Editing a minibinder against an Agaricomycetes thioesterase domain-containing protein

The target is a thioesterase domain-containing protein from Agaricomycetes.

Target sequence: MAKASEIAGNASDDVKAAFRDLSMWFSRDGKPRGFAASVGARISVDEVSILKKAEEPTREEARLVCSLEVTEDMLNGAGSMHGGCSAYLIDFCSSLALSAHSAHAYGSPVFMVSQALNVVYHSPAVLGDRIRIVNTSIALGARASSARTEIWNDTHHRLVASGVHIKMQPSPPKTKL

Starting binder sequence: MKKKLNKLFIALLALLFMDDGEEQKVNTDDADATIRVYDDDDGNRYVEVKYDDGEIEVFRLRN

Here is the predicted structure of the unmutated complex.
């Protein structure tokens, strides 16, 4: 269980505090809410940092590191973490990095919808393994944003999956037709 | 102890997990409050936070 005051990294206390306890997002009135709520509720955010890009130090990137234990509800039929679960974690956790970056850069998060998610599966994770999900914002644009994620197996020290998430500004809501 | 909810947390809850017209109670170490979300005709999302002491905050979320 992570605490806001114990989140590593150089992000402001206000940004870190937003990620103190994700479980409240996945419940409403004491009941689970949302896709994969049993998994999402257990994600711990362990670091939030705002870093200079190595390739262009006048620009910034957000680094947001998550962790959780692989539990039975995450497994495929062969006993390894389901590829769909890896994709979900990349989708969701990369979005948190983008939100942290936009909050830092603009004072608020920016709502965007997923346009593309590319995932590469490298090695398995099994029941009881501890995984670390490392997210880095790539680009934070007005109409599009992107982030990359690596999922590491900290129990066996192997790369489990990697991916890139492209998000886009949603279409304007329909008004006065 | 601070009585106000973290604004980034509220914004993410409202943007990612709540629909127009929804209301929910949030209980945290910092504060307890009821959060309401509503969208205007132009697609601006508004969040109303009503604390247990009756104080109300309203703010607009971008996009």
């Amino acid at each position: 269980m992570a605490k806001a005051s114990e989140i590593a990294g150089n992000a402001s206390d206000d940004v870190k505090a937003a990620f103190r306890d994700l479980s409240m997002w996945f419940s409403r009135d004491g009941k689970p809410r949302g896709f994969a709520a049993s998994v999402g509720a257990r994600i711990s955010v362990d670091e939030v940092s705002i870093l200079k890009k190595a390739e262009e130090p006048t620009r910034e990137e957000a680094r947001l590191v998550c962790s959780l234990e692989v539990t039975e509800d995450m497994l495929n039929g062969a006993g390894s973490m389901h590829g769909g679960c890896s994709a979900y974690l990349i989708d969701f956790c990369s979005s948190l990095a983008l939100s942290a970056h936009s909050a830092h850069a603009y004072g608020s998060p920016v709502f965007m919808v997923s346009q593309a998610l590319n995932v590469v599966y490298h090695s398995p994770a099994v029941l009881g393994d501890r995984i670390r999900i490392v997210n880095t914002s790539i680009a934070l644009g007005a109409r599009a944003s992107s982030a990359r994620t690596e999922i590491w197996n900290d129990t066996h020290h192997r790369l489990v999956a990697s991916g890139v998430h492209i998000k886009m500004q949603p279409s304007p809501p329909k008004t006065k037709l | 102890m601070k009585k106000k909810l973290n604004k980034l947390f509220i914004a993410l809850l409202a943007l990612l997990f709540m629909d127009d017209g929804e209301e929910q109670k949030v209980n945290t170490d910092d504060a307890d409050a009821t959060i309401r979300v509503y969208d205007d005709d132009d697609g601006n999302r508004y969040v109303e936070v009503k604390y247990d002491d009756g104080e109300i905050e309203v703010f607009r979320l971008r996009n």

All structures and binding outcomes here are computational estimates, and none has been measured.

Mutant 1. The binder's leucine 13 changes to glutamine and arginine 62 to asparagine. Predicted affinity falls sharply relative to the template, meaning the best design so far, here the starting binder. Gln13 still rests against target Trp25, Asn62 gains a hydrogen bond to target Ser108, and binder Glu22 gains a salt bridge to target Arg33. A polar amide may suit the tryptophan ring less than leucine does, though either edit could be responsible.

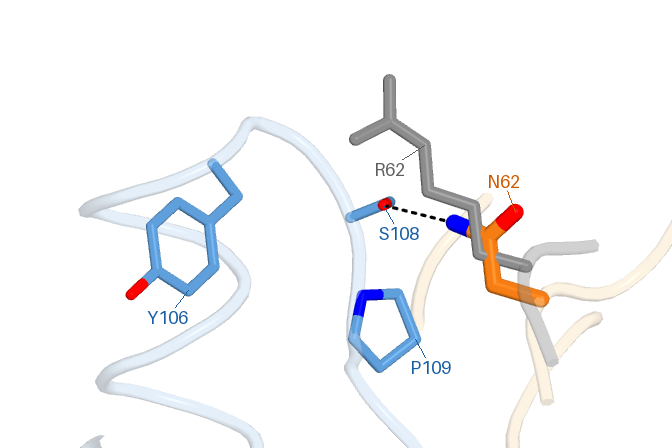
Arginine 62 to asparagine, with the old side chain gray, the new one orange, and target Tyr106, Ser108 and Pro109 blue. Here and below, any dashes link polar atoms that lie close in one sampled model; the text counts only contacts that most of the models share.

Mutant 2. Changing leucine 8 to tryptophan and glutamine 24 to tyrosine is predicted to be very harmful. In the template, Leu8 on the binder's helix nestles among target Val15, Ala18, Ala103 and Pro109, while Gln24 on its first strand hydrogen-bonds to target Arg33. The mutant cannot be placed reliably on the target, so there are no new contacts to interpret.

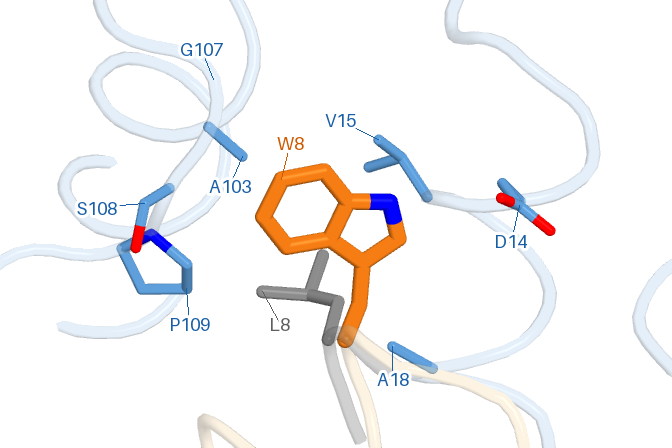
Leucine 8 to tryptophan, with target Val15, Ala18, Ala103 and Pro109.

Mutant 3. With leucine 8 to phenylalanine and leucine 13 to isoleucine, the design scores far below the template. Phe8 keeps leucine's partners and adds target Phe19, and Ile13 stays on target Trp25. However, binder Asn6 loses its packing against target Ala17 and Ala18, and binder Leu12 leaves target Ser99. The new shapes may shift the helix even though both residues remain hydrophobic.

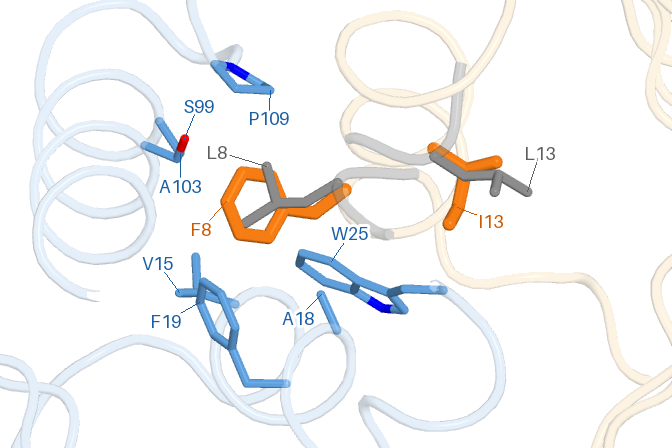
Leucine 8 to phenylalanine and leucine 13 to isoleucine, with target Ala18, Phe19, Trp25 and Pro109.

Mutant 4. Leucine 16 to phenylalanine, together with glutamine 24 to glutamate, is expected to enhance affinity. On the helix, position 16 trades target Phe111 for target Phe92. Glu24 still lies against target Arg28 and turns the hydrogen bond with target Arg33 into a salt bridge. A negative charge plausibly suits these arginines, although the aromatic edit may also contribute. This mutant becomes the template.

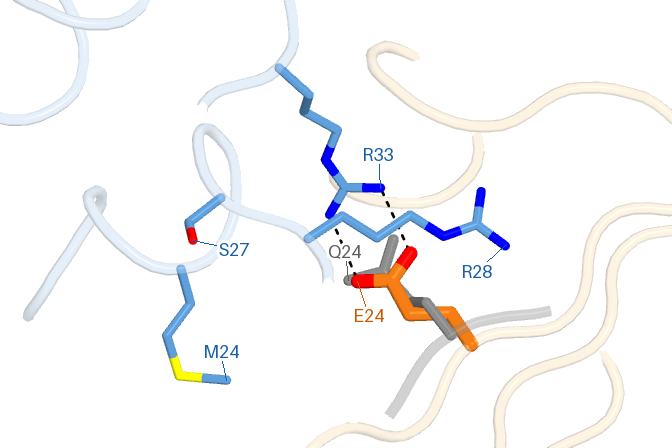
Glutamine 24 to glutamate, with target Arg28 and Arg33.

Mutant 5. The edits are leucine 8 to tyrosine and glutamate 22 to aspartate, and predicted affinity is about unchanged. Tyr8 exchanges target Ala18 and Phe19 for Asp14 and Gly107, while the shorter Asp22 loses the salt bridge to target Arg28. Position 8 can apparently accommodate a ring, though a gain from one edit could hide a loss from the other. The template stays.

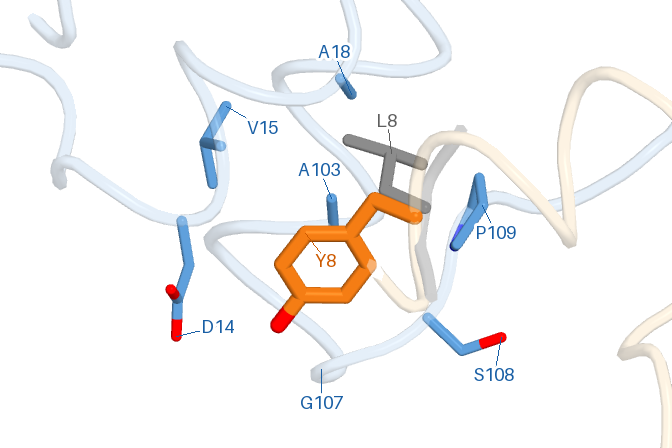
Leucine 8 to tyrosine, with target Asp14, Val15, Gly107 and Pro109.

Mutant 6. Changing leucine 12 to lysine and aspartate 42 to glutamate is expected to reduce affinity. Leu12 sits against target Phe19, Trp25, Ser99 and Pro109. Lysine hydrogen-bonds to that serine but gives up the phenylalanine and proline. Binder position 42 only grazes the target either way, so the likelier cost is placing a charge in a largely nonpolar patch.

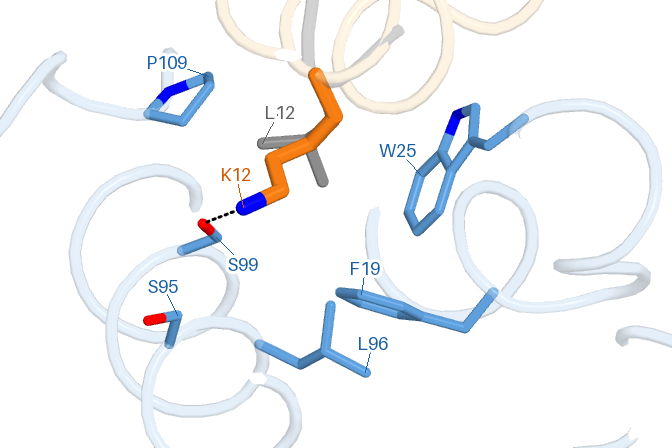
Leucine 12 to lysine, with target Phe19, Trp25, Ser99 and Pro109.

Mutant 7. Phenylalanine 9 changes to isoleucine and aspartate 41 to glutamate, and predicted affinity falls steeply. Ile9 keeps target Ala18 and Met24 but loses both the packing and the backbone hydrogen bond with target Trp25. Binder loop position 41 stays at the fringe of the interface, which suggests that the missing aromatic ring matters more.

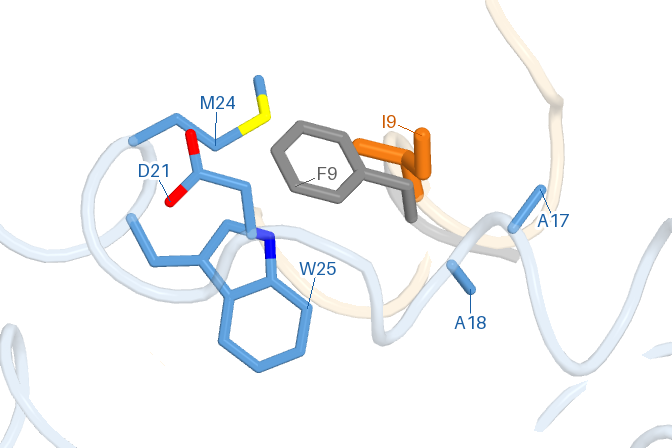
Phenylalanine 9 to isoleucine, with target Ala18, Met24 and Trp25.

Mutant 8. Carrying leucine 15 to asparagine and aspartate 29 to glutamate, this mutant scores above the template. Asn15 releases target Pro109 but keeps target Phe111, which binder Ala11 and Leu12 now also reach. Unlike the aspartate, Glu29 engages the target, touching its Met1 and forming a salt bridge with its Arg20, which also pairs with binder Asp30. Either the repacked helix or the charge pairs could help. Both edits enter the template.

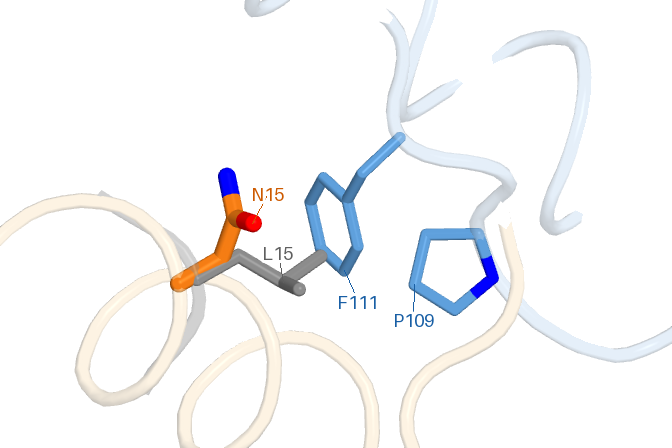
Leucine 15 to asparagine, with target Pro109 and Phe111.

Mutant 9. Lysine 25 to arginine with aspartate 39 to tyrosine is predicted to be harmful. Neither original residue has a lasting target contact, nor does Arg25. Tyr39, on the second strand, reaches target Pro173, but binder Ala11 and Leu12 lose target Phe111 and binder Leu8 loses target Phe19. Although the helix finds other contacts, its new seating may be poorer.

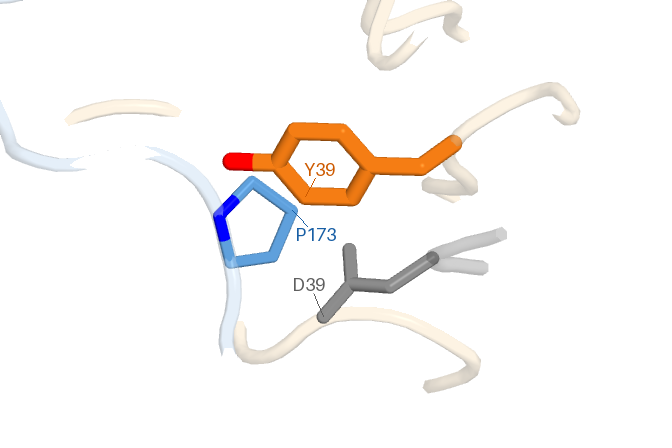
Aspartate 39 to tyrosine, with target Pro173.

Mutant 10. Lysine 25 to arginine is now paired with glutamate 29 to aspartate, and predicted affinity rises. Arg25 makes no stable target contact, and restoring Asp29 removes that position's contacts with target Met1 and Arg20, so the contacts do not explain the gain. The Glu29 salt bridge appears dispensable, and Tyr39 looks the likelier problem in mutant 9. This design becomes the template.

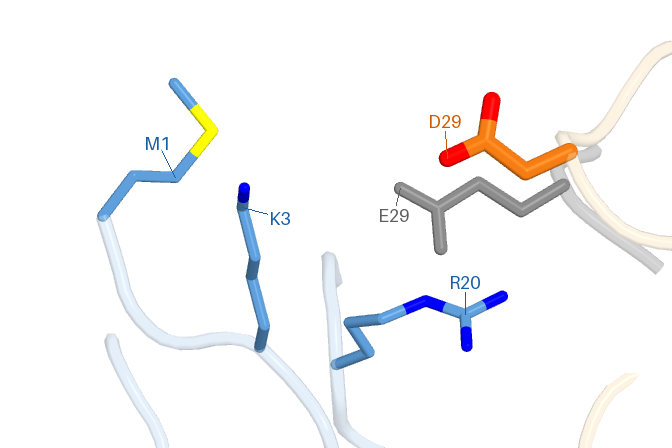
Glutamate 29 to aspartate, with target Met1, Lys3 and Arg20.

Mutant 11. Changing aspartate 39 to tyrosine and arginine 62 to lysine is expected to reduce affinity greatly. In this template, Arg62 lies against target Tyr106 and Val110 and shares a backbone hydrogen bond with target Phe111, all of which lysine preserves. Tyr39 again touches target Pro173 as binder Ala11 and Leu12 leave target Phe111, hinting at the same disturbance as in mutant 9.

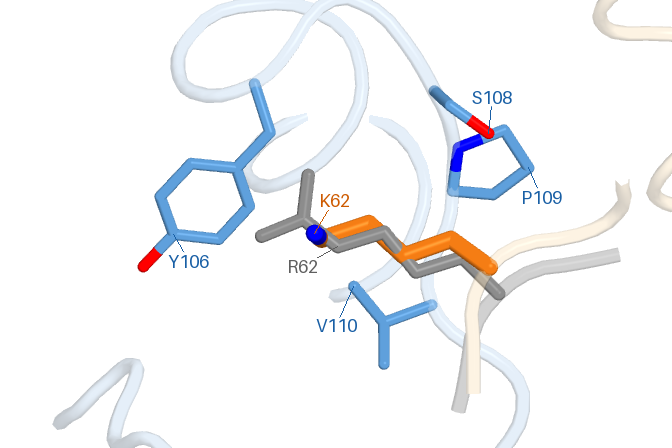
Arginine 62 to lysine, with target Tyr106 and Val110.

Mutant 12. With asparagine 6 to arginine and leucine 13 to glutamate, the design scores far below the template. Asn6 normally hydrogen-bonds to the backbone of target Asp14, and Leu13 covers target Trp25. Charged replacements could upset either site, but the model gives no trustworthy binding arrangement to check this against.

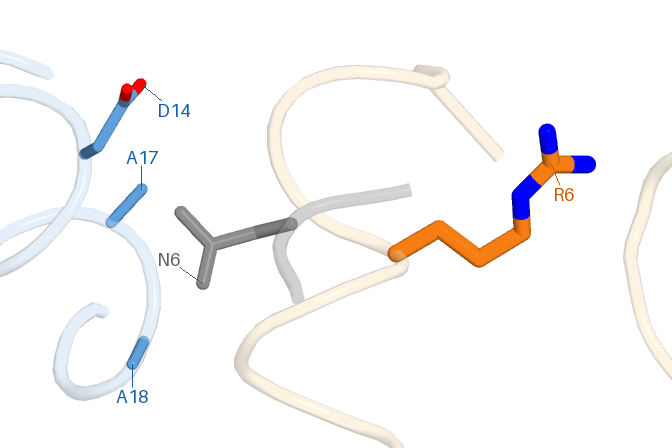
Asparagine 6 to arginine, with target Asp14, Ala17 and Ala18.

Mutant 13. Threonine 28 to serine plus aspartate 39 to tyrosine is predicted to be strongly harmful. Thr28 packs against target Met24, whereas serine, lacking the methyl group, only brushes it. Tyr39 meets target Pro173, and binder Ala11, Leu12 and Phe16 all lose the contact they have with target Phe111 in the template. Both edits may cost useful nonpolar packing.

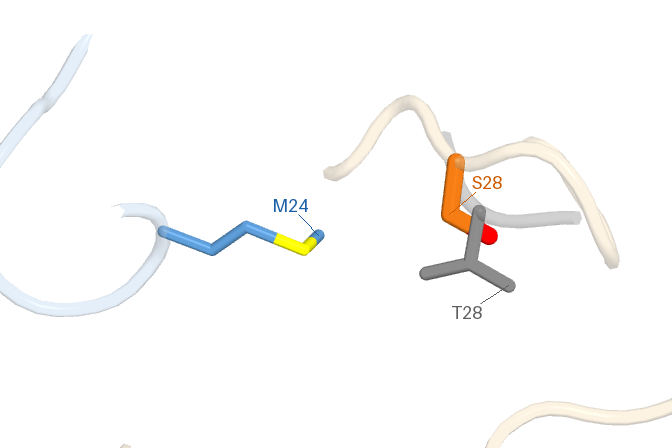
Threonine 28 to serine, with target Met24.

Mutant 14. The edits are asparagine 27 to threonine and aspartate 39 to tyrosine. Predicted affinity falls a long way. Position 27 only skims target Met24 before and after, while Tyr39 on target Pro173 again accompanies lost helix contacts with target Phe19 and Phe111. Repeated losses with different partner edits implicate the tyrosine, although it is not tested alone.

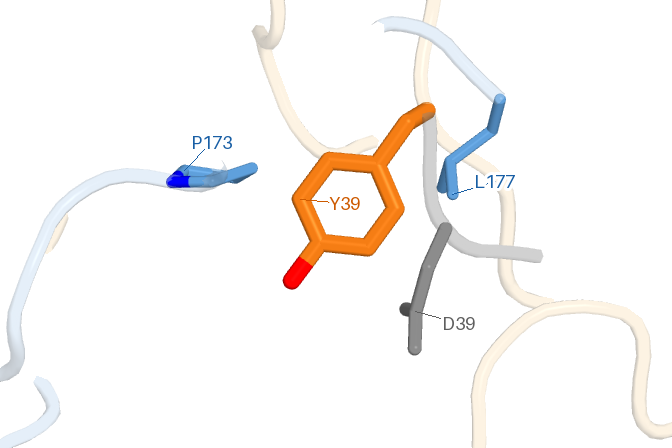
Aspartate 39 to tyrosine, with target Pro173 and Leu177.

Mutant 15. Lysine 4 to arginine with leucine 8 to isoleucine scores below the template. Position 4 has no settled target contact in either form. Ile8 loses target Phe19 and picks up target Asp14, while binder Phe17 loses target Phe92. Isoleucine branches closer to the backbone than leucine and may fit this hydrophobic patch less well.

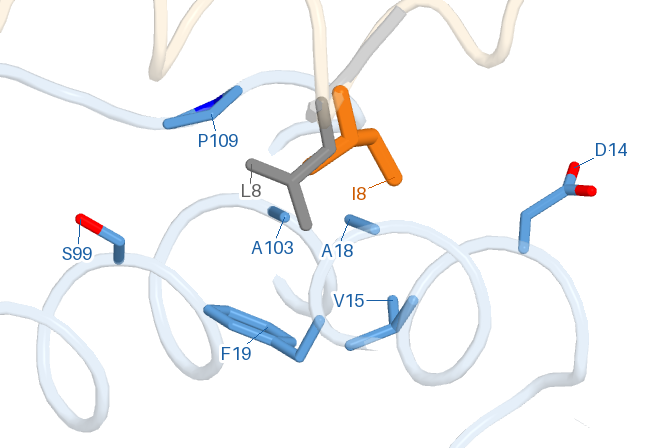
Leucine 8 to isoleucine, with target Asp14, Val15, Ala18 and Phe19.

Mutant 16. Changing asparagine 44 to lysine and arginine 62 to lysine is expected to reduce affinity. Position 44, on the third strand, stays without a regular target partner. Lys62 keeps the backbone hydrogen bond to target Phe111 but here loses target Tyr106 and Val110. Since lysine keeps those contacts in mutant 11, it may simply hold them less reliably than arginine's broad, flat end group.

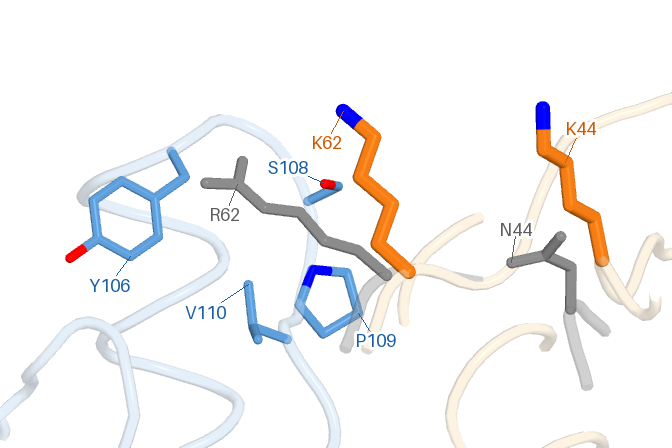
Arginine 62 to lysine and asparagine 44 to lysine, with target Tyr106 and Val110.

Mutant 17. Leucine 13 changes to tyrosine and arginine 62 to glutamate, and predicted affinity falls sharply. Tyr13 keeps target Trp25 and adds a hydrogen bond to target Arg33. Glu62 retains the backbone bond but loses target Tyr106 and Val110, while binder Leu8, Phe16 and Phe17 lose target Phe19, Phe111 and Phe92, respectively. The lost packing probably outweighs the polar gains.

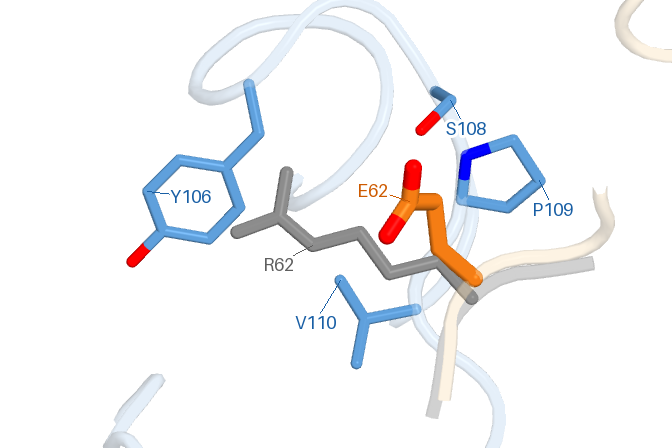
Arginine 62 to glutamate, with target Tyr106, Ser108 and Val110.

The best design overall is mutant 10, whose predicted affinity is far above that of the starting binder and whose interface is modelled with confidence. It carries leucine 15 to asparagine, leucine 16 to phenylalanine, glutamine 24 to glutamate and lysine 25 to arginine, with position 29 back at aspartate.

Final binder sequence: MKKKLNKLFIALLANFFMDDGEEERVNTDDADATIRVYDDDDGNRYVEVKYDDGEIEVFRLRN

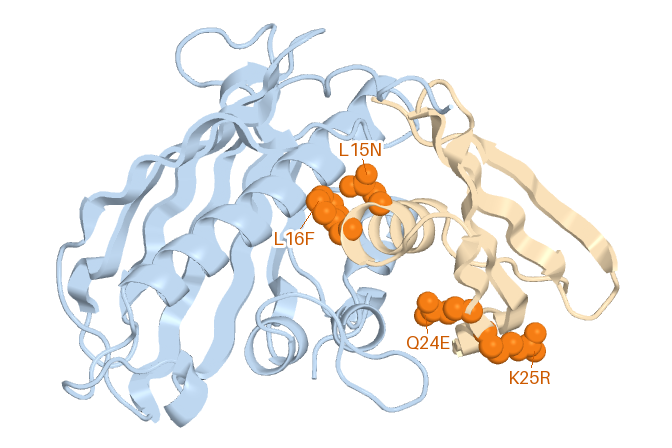
The final complex, with the target pale blue, the binder pale orange and side chains that differ from the start as orange spheres.

The predictions favor a largely hydrophobic binder helix, with Leu8 and Leu12 against target Phe19, and Phe9, Leu12, Leu13 and Phe17 around target Trp25. Binder Ala11, Leu12, Asn15 and Phe16 meet target Phe111, so position 15 can be polar. Beside the helix, they favor acidic binder residues, Glu22 and Glu24, facing target Arg28 and Arg33, with binder Thr28 on target Met24. In the loops, they favor keeping Asn6 by target Asp14 and Arg62 against target Tyr106 and Val110.

Because the edits come in pairs, advice on single residues is inference. The predictions disfavor lysine at 12, isoleucine at 9, tyrosine at 39 and every replacement tried at 13 and 62. At position 8, only the tyrosine mutant matches its leucine template. They also caution against trading the helix's packing on the target's aromatic residues for an extra hydrogen bond or a peripheral contact.